# A nanobody against a Streptomyces anti-sigma factor antagonist

The surface we followed was a patch of helices and neighbouring loops on an anti-sigma factor antagonist from Streptomyces, mixing hydrophobic side chains with polar and charged ones. A 120-residue nanobody covered it with all three CDR loops.

The target sequence: MTEETSWLGGTAPDWPGGRAQNCVRVSECAEPGAWVVKVEGALDMDSMDPFAQALMAAAHRMPRVVVDASGVIFADSMFLNLLLRVRPETHVVVAAPRPNLRRLLELTGVDRVLDVCETVSDALS

The starting nanobody: EVQLAESGGGLVEPGGSLRLSCAASGRISSILAMGWGRQAPGKQRELVATILLLDITLYVDSVKGRFTISRDNAKNTVYLQMNSLKPEDTAVYYCNAISVSREDGPQESWGQGTQVTVSS

Predicted starting complex, target first:
């Protein structure tokens, strides 16, 4: 990542976290007026694509998309950028973030522009 | 392990402009967001602006339309352009960086701060 966007232009030669992509699972469930996208695993540039495709498709179709984040064990800026990109198209709610993801949302200020709920049930009400 | 160095503060009249700079060094590869907070005397520090990857920017409402955050990737530097300054903008402005790793989770780094004073 980083280095590159090069965000500020730096890179490291090592990529120690690149092995997690095979552990990402995405599942979806229809609810009245909403679509729930559950994602599990470590989300980074190498593993993001299945979640990104599901989220973008749901955002085009539904007035509310709930991201069930209860299984997200790691996320980087690509996850946050994706959520922000779909925000104009649908009401995005992040549900049940684990402590590290919750802290990331708080530190970056993303929780001021996206709804974050403790549970999927709260996000659907 | 991330070091941040701010510059560009000063004294300015209401309606004036300043540009703050923040250069990052150290473990910059782990940075996922940079931004600016400010703290006036007797008040809590508040986030002012954040820039993420893909140039996505966030601002607090009180500065929208007046402040612009930007970055220069070649210099590992973010900028805060502050226009139409008001006495209420008087504060110490701090650069921050948010980094993340699988081992330590989210981490927050702050610079030493630069004073901005808007005299009425």
């Amino acid at each position: 990542m980083t280095e590159e966007t090069s965000w500020l232009g730096g890179t490291a030669p090592d990529w120690p976290g690149g092995r997690a992509q095979n552990c990402v699972r995405v599942s979806e469930c229809a609810e009245p007026g909403a679509w729930v996208v559950k994602v599990e695993g470590a989300l980074d540039m190498d593993s993001m694509d299945p979640f990104a495709q599901a989220l973008m498709a749901a955002a085009h179709r539904m007035p509310r998309v709930v991201v069930d984040a209860s299984g997200v064990i790691f996320a980087d800026s690509m996850f946050l950028n994706l959520l922000l990109r779909v925000r104009p198209e649908t009401h995005v709610v992040v549900a049940a973030p684990r402590p590290n993801l919750r802290r990331l949302l708080e530190l970056t200020g993303v929780d001021r522009v996206l709804d974050v709920c403790e549970t999927v049930s709260d996000a659907l009400s | 392990e991330v070091q941040l160095a701010e510059s560009g503060g000063g004294l300015v009249e209401p309606g004036g402009s300043l540009r703050l700079s923040c250069a990052a060094s150290g473990r910059i590869s782990s940075i996922l967001a940079m931004g600016w907070g400010r703290q006036a005397p007797g008040k809590q520090r508040e986030l002012v602006a954040t820039i993420l990857l893909l140039d996505i920017t966030l601002y607090v409402d009180s500065v929208k339309g007046r402040f612009t955050i930007s970055r220069d990737n070649a210099k590992n530097t973010v900028y805060l352009q502050m226009n139409s300054l008001k006495p209420e903008d008087t504060a110490v402005y701090y650069c921050n960086a948010i980094s993340v790793s699988r081992e330590d989770g989210p981490q927050e780094s702050w610079g030493q701060g630069t004073q901005v004073t808007v005299s009425s």

Every structure and binding effect here, however believable, came from computation and not from measurement. Each candidate was made from, and compared with, the best design so far, which we called the baseline. Residues were numbered sequentially along each chain, not by an antibody scheme.

## CDR1 and CDR3 around target Ser77 and Phe74

We began with A33L/R102W, a poorer predicted binder than the start. In CDR1, Leu33 packed against target Thr108, which alanine had only grazed. In CDR3, Arg102 had formed a salt bridge with target Asp44 and rested on Phe74; tryptophan gave up both for Trp15 and Pro16. The pose shifted, trading contacts elsewhere too. Losing the salt bridge may have mattered, but the two edits could not be separated.

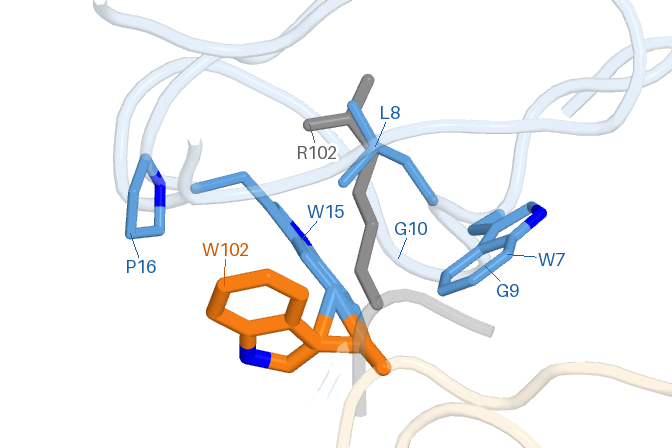
R102W near target Trp15 and Pro16, with the old binder laid onto the new pose, the old side chain gray, the new one orange and target residues blue. Only one of the repeated predictions is pictured each time, with dashes for its possible hydrogen bonds; a bond that most other predictions lack is treated as absent in the text.

V100I was predicted to be tolerated, with no real gain. As the pose adjusted, this CDR3 side chain kept target Phe74 and exchanged Asp76 for Leu104. There was apparently room for another carbon, but we stayed with the start.

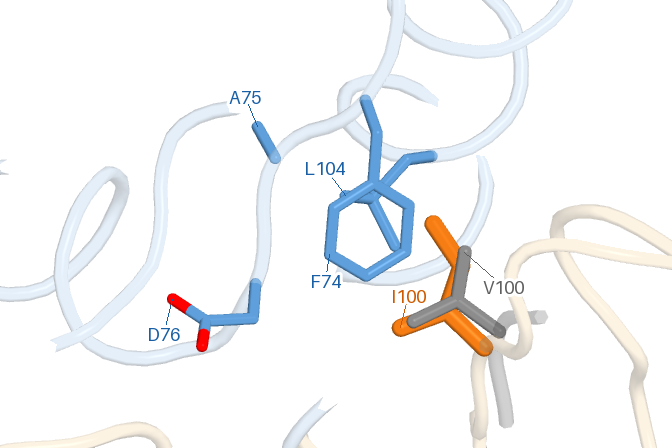
V100I beside target Phe74, Ala75, Asp76 and Leu104.

L32Q/V100Y was also expected to leave affinity about where it stood. The binder's Leu32 had packed on target Ser77 and Leu104. In a shifted pose, glutamine lay against Asp76 and hydrogen-bonded to both the backbone and side chain of Ser77, while Tyr100 kept Phe74 but lost Asp76. Gains and losses may have cancelled, and neither edit was kept.

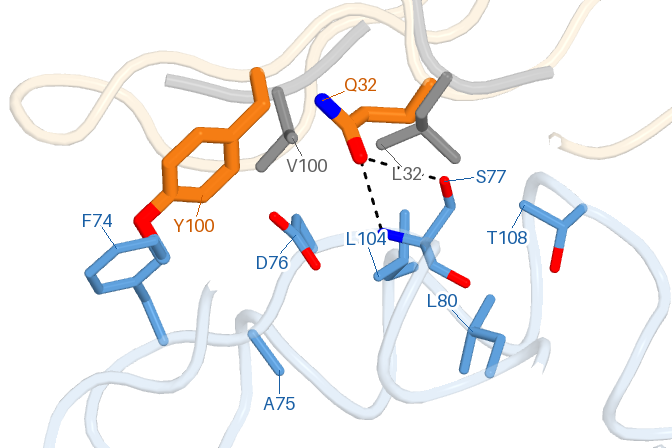
L32Q/V100Y with target Phe74, Asp76, Ser77 and Leu104.

## CDR2 and CDR3 on the target's helices

L52F/L53N made little difference to predicted binding. In CDR2, Leu52 had only skimmed the target, whereas phenylalanine packed against Leu80, Leu84, Thr108 and Val110. Next door, Asn53 hydrogen-bonded to target Ser77, replacing leucine's packing there and its backbone hydrogen bond to Asn81. The pair filled the hydrophobic patch more fully without a net benefit, so the baseline stood.

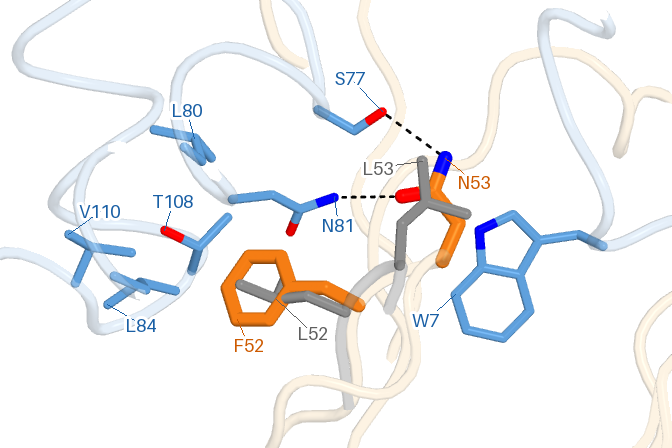
L52F/L53N among target Ser77, Leu80, Asn81, Leu84, Thr108 and Val110.

I98V/Q107V was predicted to improve binding, and it became the baseline. Both edits lay in CDR3. Val98 packed on target Leu107 and Thr108, just as isoleucine had, and Val107 brushed target Leu107, where glutamine had made no lasting contact. The pose moved, perhaps into a better fit, but such small contact changes did not explain the gain.

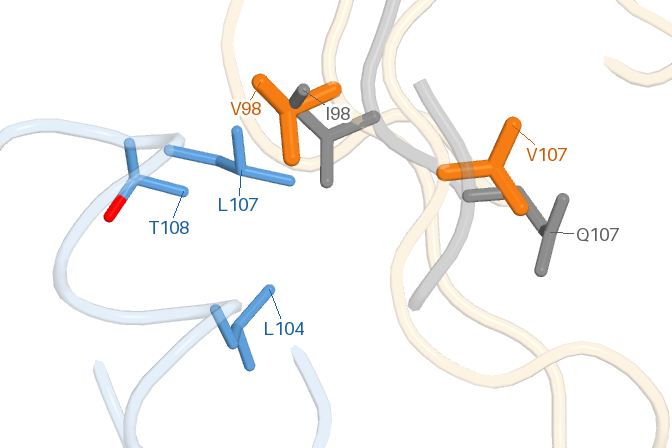
I98V/Q107V near target Leu104, Leu107 and Thr108.

Back in CDR2, L54F was expected to reduce affinity. In the new baseline, Leu54 only lightly met target Asn81 and Arg85. Phenylalanine packed on both and on Leu84, and the binder's Leu32 and Leu52 gained contacts too. The extra packing offered no obvious reason for the loss, and we kept leucine.

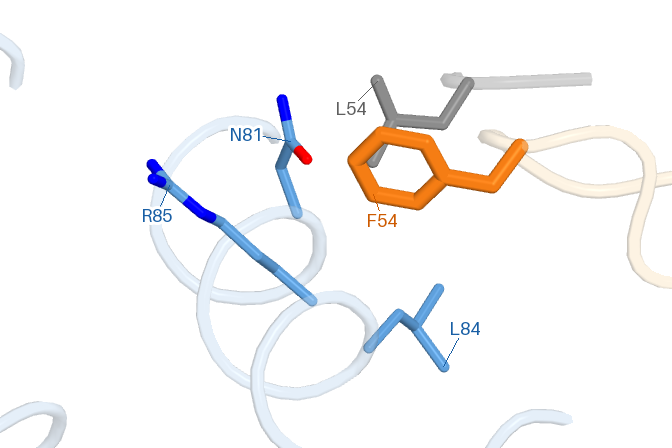
L54F beside target Asn81, Leu84 and Arg85.

L54Y was likewise a poorer predicted binder. Tyrosine turned leucine's glancing contact into packing on target Met78 and Asn81. Two aromatic residues had now fallen short as single edits, suggesting that this partly polar spot suited a smaller side chain than a rigid ring.

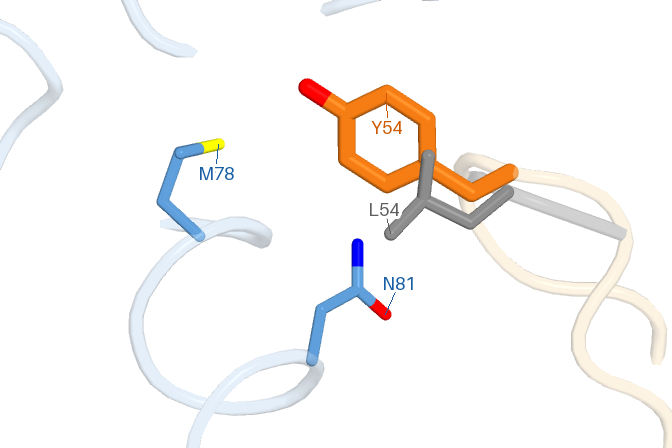
L54Y near target Met78 and Asn81, with the old binder laid onto the new pose.

L52H was predicted to be severely damaging. Where leucine had grazed target Leu84, Thr108 and Val110, histidine packed on the first two and hydrogen-bonded to the Thr108 backbone. Since phenylalanine had been tolerated in a pair, polarity seemed a likelier cause than size. One hydrogen bond may not have repaid the cost of taking a polar ring out of water.

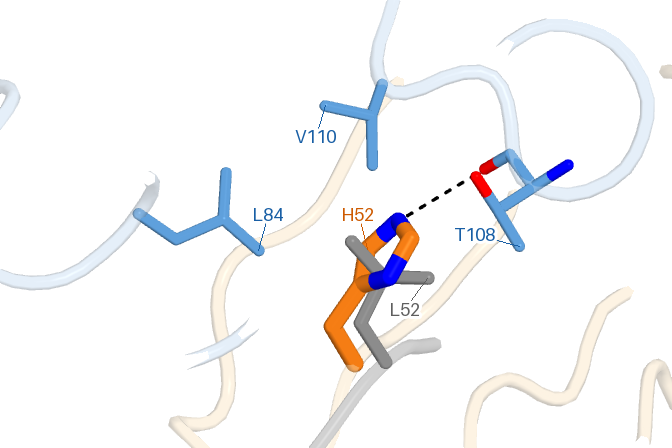
L52H with target Leu84, Thr108 and Val110.

## The flanks, from target Arg112 to Asp44

L58E/V100Y was predicted to impair binding. In CDR2, Leu58 had rested on target Gly109 and Arg112; glutamate lay against Arg112 and Val113 but formed no salt bridge. Tyr100 kept valine's contacts with target Asp76 and Leu104, added Phe74 and Ala75, and hydrogen-bonded to the Ala75 backbone. The binder's Pro106, meanwhile, lost target Asn100. An unpaired charge at 58 was a possible cost, though nothing isolated it.

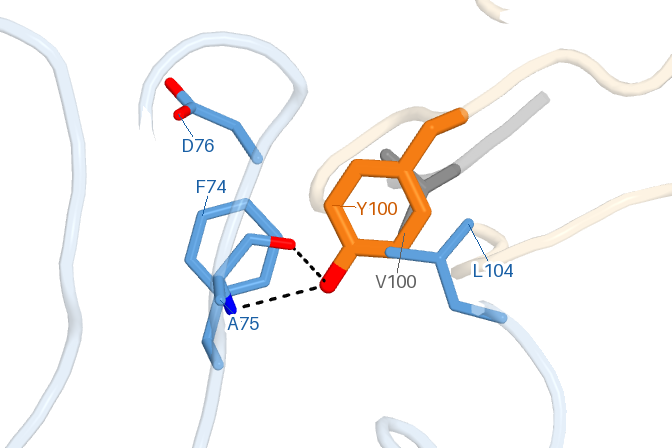
V100Y beside target Phe74, Ala75, Asp76 and Leu104.

With L58I/R102Y, predicted affinity was essentially unchanged. Ile58 kept target Gly109 and exchanged Arg112 for Val113. Tyr102 replaced the salt bridge to target Asp44 with a hydrogen bond, kept Phe74, and spread over Pro16, Gly18, Arg19 and Ala42, its backbone bonding to those of Gly17 and Gly18. The wider footprint did not move the baseline.

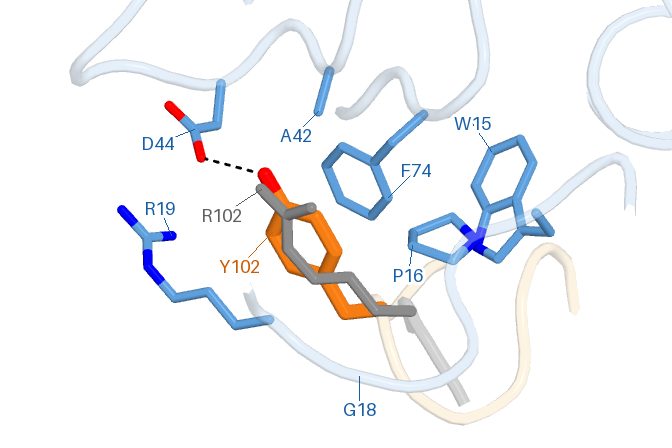
R102Y with target Pro16, Gly18, Arg19, Ala42, Asp44 and Phe74.

L32I/R102G gave a poorer predicted binder and was set aside. Ile32 touched the same target residues as leucine did in the baseline: Ser77, Leu104 and Thr108. Gly102, with no side chain, lost Asp44 and hardly reached Phe74, and the pose shifted. The lost anchor, perhaps along with a floppier CDR3, seemed the more likely cause.

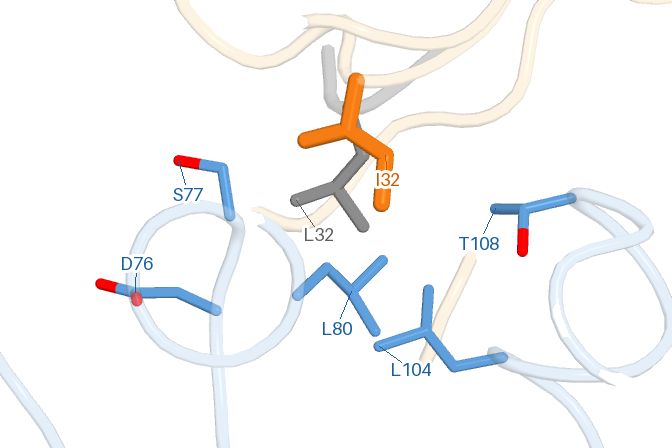
L32I near target Ser77, Leu104 and Thr108.

S29M/R102Y was expected to enhance affinity, and we carried both edits forward. Tyr102 again hydrogen-bonded to target Asp44 and the Gly17 backbone, and packed on Pro16, Gly18, Arg19, Ala42 and Phe74. Position 29 in CDR1 had no stable target contact as either serine or methionine. It was tempting to credit tyrosine, but similar contacts had brought no net gain alongside L58I, so the credit belonged to the pair.

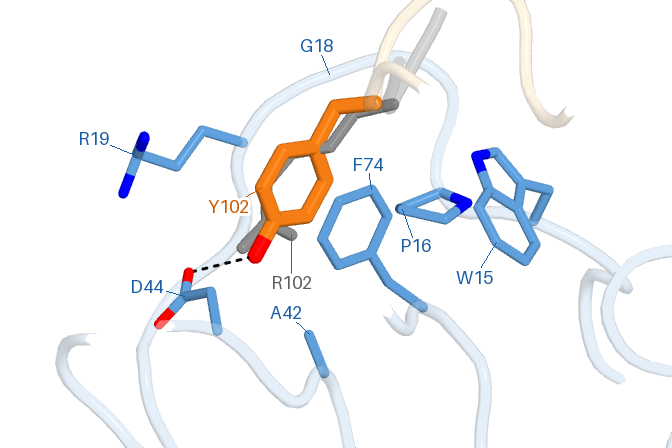
R102Y among target Pro16, Gly18, Arg19, Ala42, Asp44 and Phe74.

## CDR3 near target Arg103 and CDR1 at Ser77

P106D/E108K was predicted to impair binding drastically. In CDR3, Pro106 had packed on target Trp15, Asn100, Arg103 and Leu104, and Glu108 on Leu107. The candidate could not be placed reliably on the target, so its new contacts were unknown. Removing a proline that may have shaped the loop, while changing two charges, could have upset the fit.

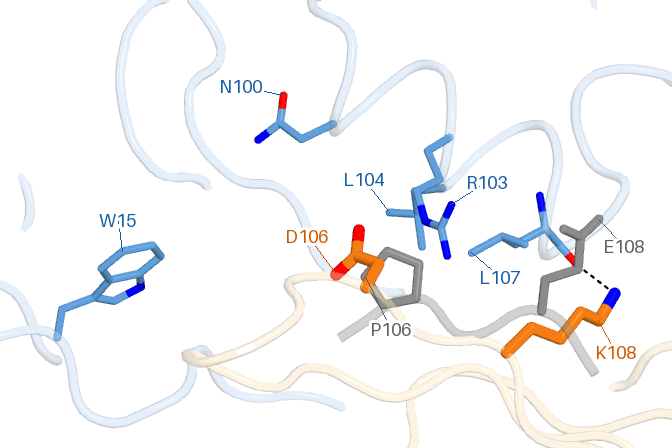
P106D/E108K with target Trp15, Asn100, Arg103, Leu104 and Leu107.

L32N, a single edit, was predicted to be advantageous and became the baseline. Asparagine gave up leucine's packing on target Leu104 and Thr108, but stayed against Ser77 and hydrogen-bonded to its side chain and backbone. The pose shifted: the binder's Thr50 bonded to the target's Thr108 backbone, and Ile56 and Leu58 gained packing as Ala33, Leu53 and Leu54 lost some. A short amide appeared well matched to the serine. Glutamine had made similar bonds without a net gain, but it was longer and had come with V100Y.

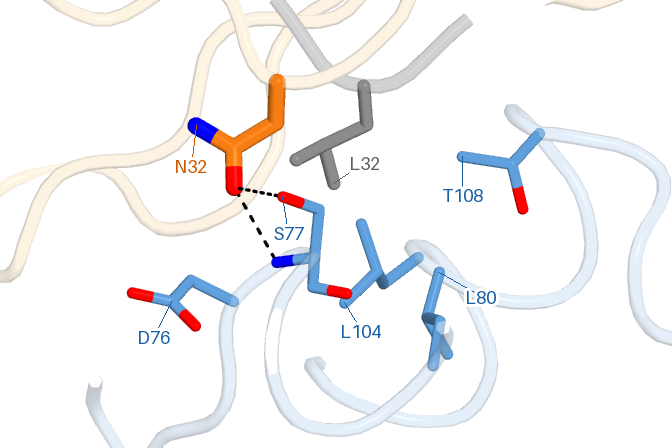
L32N beside target Asp76, Ser77, Leu80, Leu104 and Thr108.

N32L/Y102I was a much poorer predicted binder. Leu32 regained target Leu104 but lost the hydrogen bonds to Ser77, and the binder's Thr50 lost its bond as the pose moved. Tyr102 had been packing on target Ala42 and Phe74 and bonding to Asp44; isoleucine offered only packing, on Trp15 and Phe74. Stripping polar partners from both sites probably accounted for the fall.

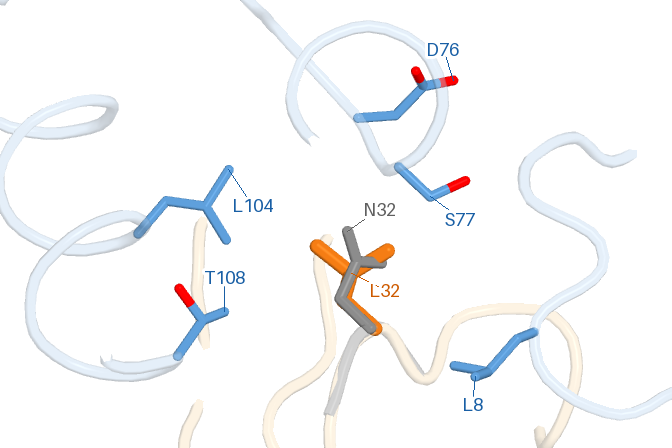
N32L near target Asp76, Ser77, Leu104 and Thr108, with the old binder laid onto the new pose.

Y102R was predicted to be roughly neutral, so tyrosine stayed. Arginine lost target Ala42, kept Phe74 and restored the salt bridge to Asp44. This single edit suggested that either residue could serve, each offering a polar tip for the aspartate and a body to lay against the ring.

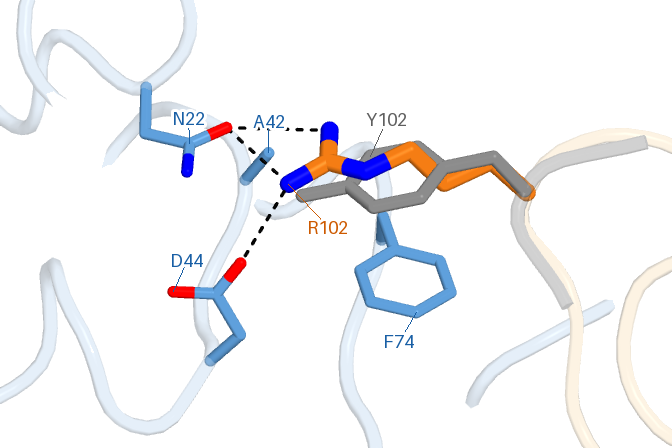
Y102R with target Asn22, Ala42, Asp44 and Phe74.

N32T/P106N was expected to reduce affinity sharply. Thr32 still touched target Ser77 but made none of asparagine's hydrogen bonds. Asn106 kept target Leu104 and bonded to the Asn100 backbone, but lost proline's packing on Asn100 and Arg103 and its backbone hydrogen bond to Arg103. The binder's Val100 also lost target Asp76, and new CDR2 contacts did not compensate. Either edit could have contributed.

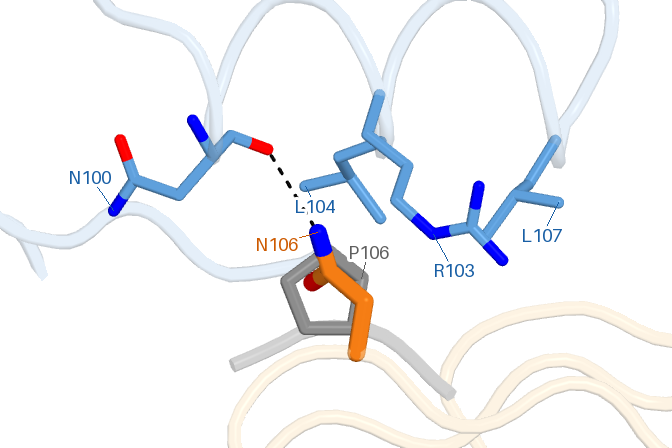
P106N near target Asn100, Arg103, Leu104 and Leu107.

## The whole interface

The best design was the baseline that followed L32N, carrying S29M/L32N/I98V/R102Y/Q107V. It was a far better predicted binder than the start, with a confidently modelled interface.

Its sequence: EVQLAESGGGLVEPGGSLRLSCAASGRIMSINAMGWGRQAPGKQRELVATILLLDITLYVDSVKGRFTISRDNAKNTVYLQMNSLKPEDTAVYYCNAVSVSYEDGPVESWGQGTQVTVSS

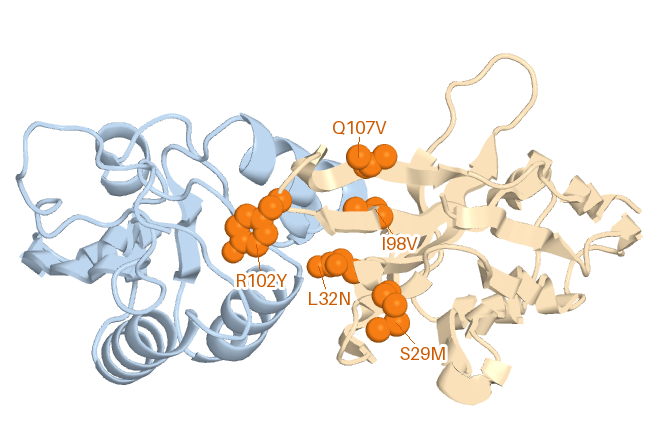
The whole final complex, with the target pale blue, the binder pale orange and side chains that differ from the start shown as orange spheres.

What, then, did this target want? The predictions favored two polar anchors on the binder. One was asparagine at 32, hydrogen-bonded to target Ser77, the only improvement traced to a single edit. The other was tyrosine or arginine at 102, engaging target Asp44 and Phe74; candidates with tryptophan, glycine or isoleucine there fared worse, though each carried a second edit.

Around those anchors, the predictions favored modest hydrophobic side chains. In CDR3, Val98 covered target Leu107 and Thr108, Val100 met Phe74 and Asp76, and Pro106 sat on Asn100, Arg103 and Leu104. In CDR2, Leu52 met target Thr108, Leu54 and Ile56 lay along the helix bearing Asn81, and Leu58 covered Val110 and Val113. The binder's Thr50 and framework Leu47 added hydrogen bonds to target Thr108 and Arg112, respectively.

The predictions argued against histidine at 52 and aromatic rings at 54 and, on the weaker evidence of paired edits, against glutamate at 58 or replacing Pro106. More contact alone was no reliable guide to better predicted binding.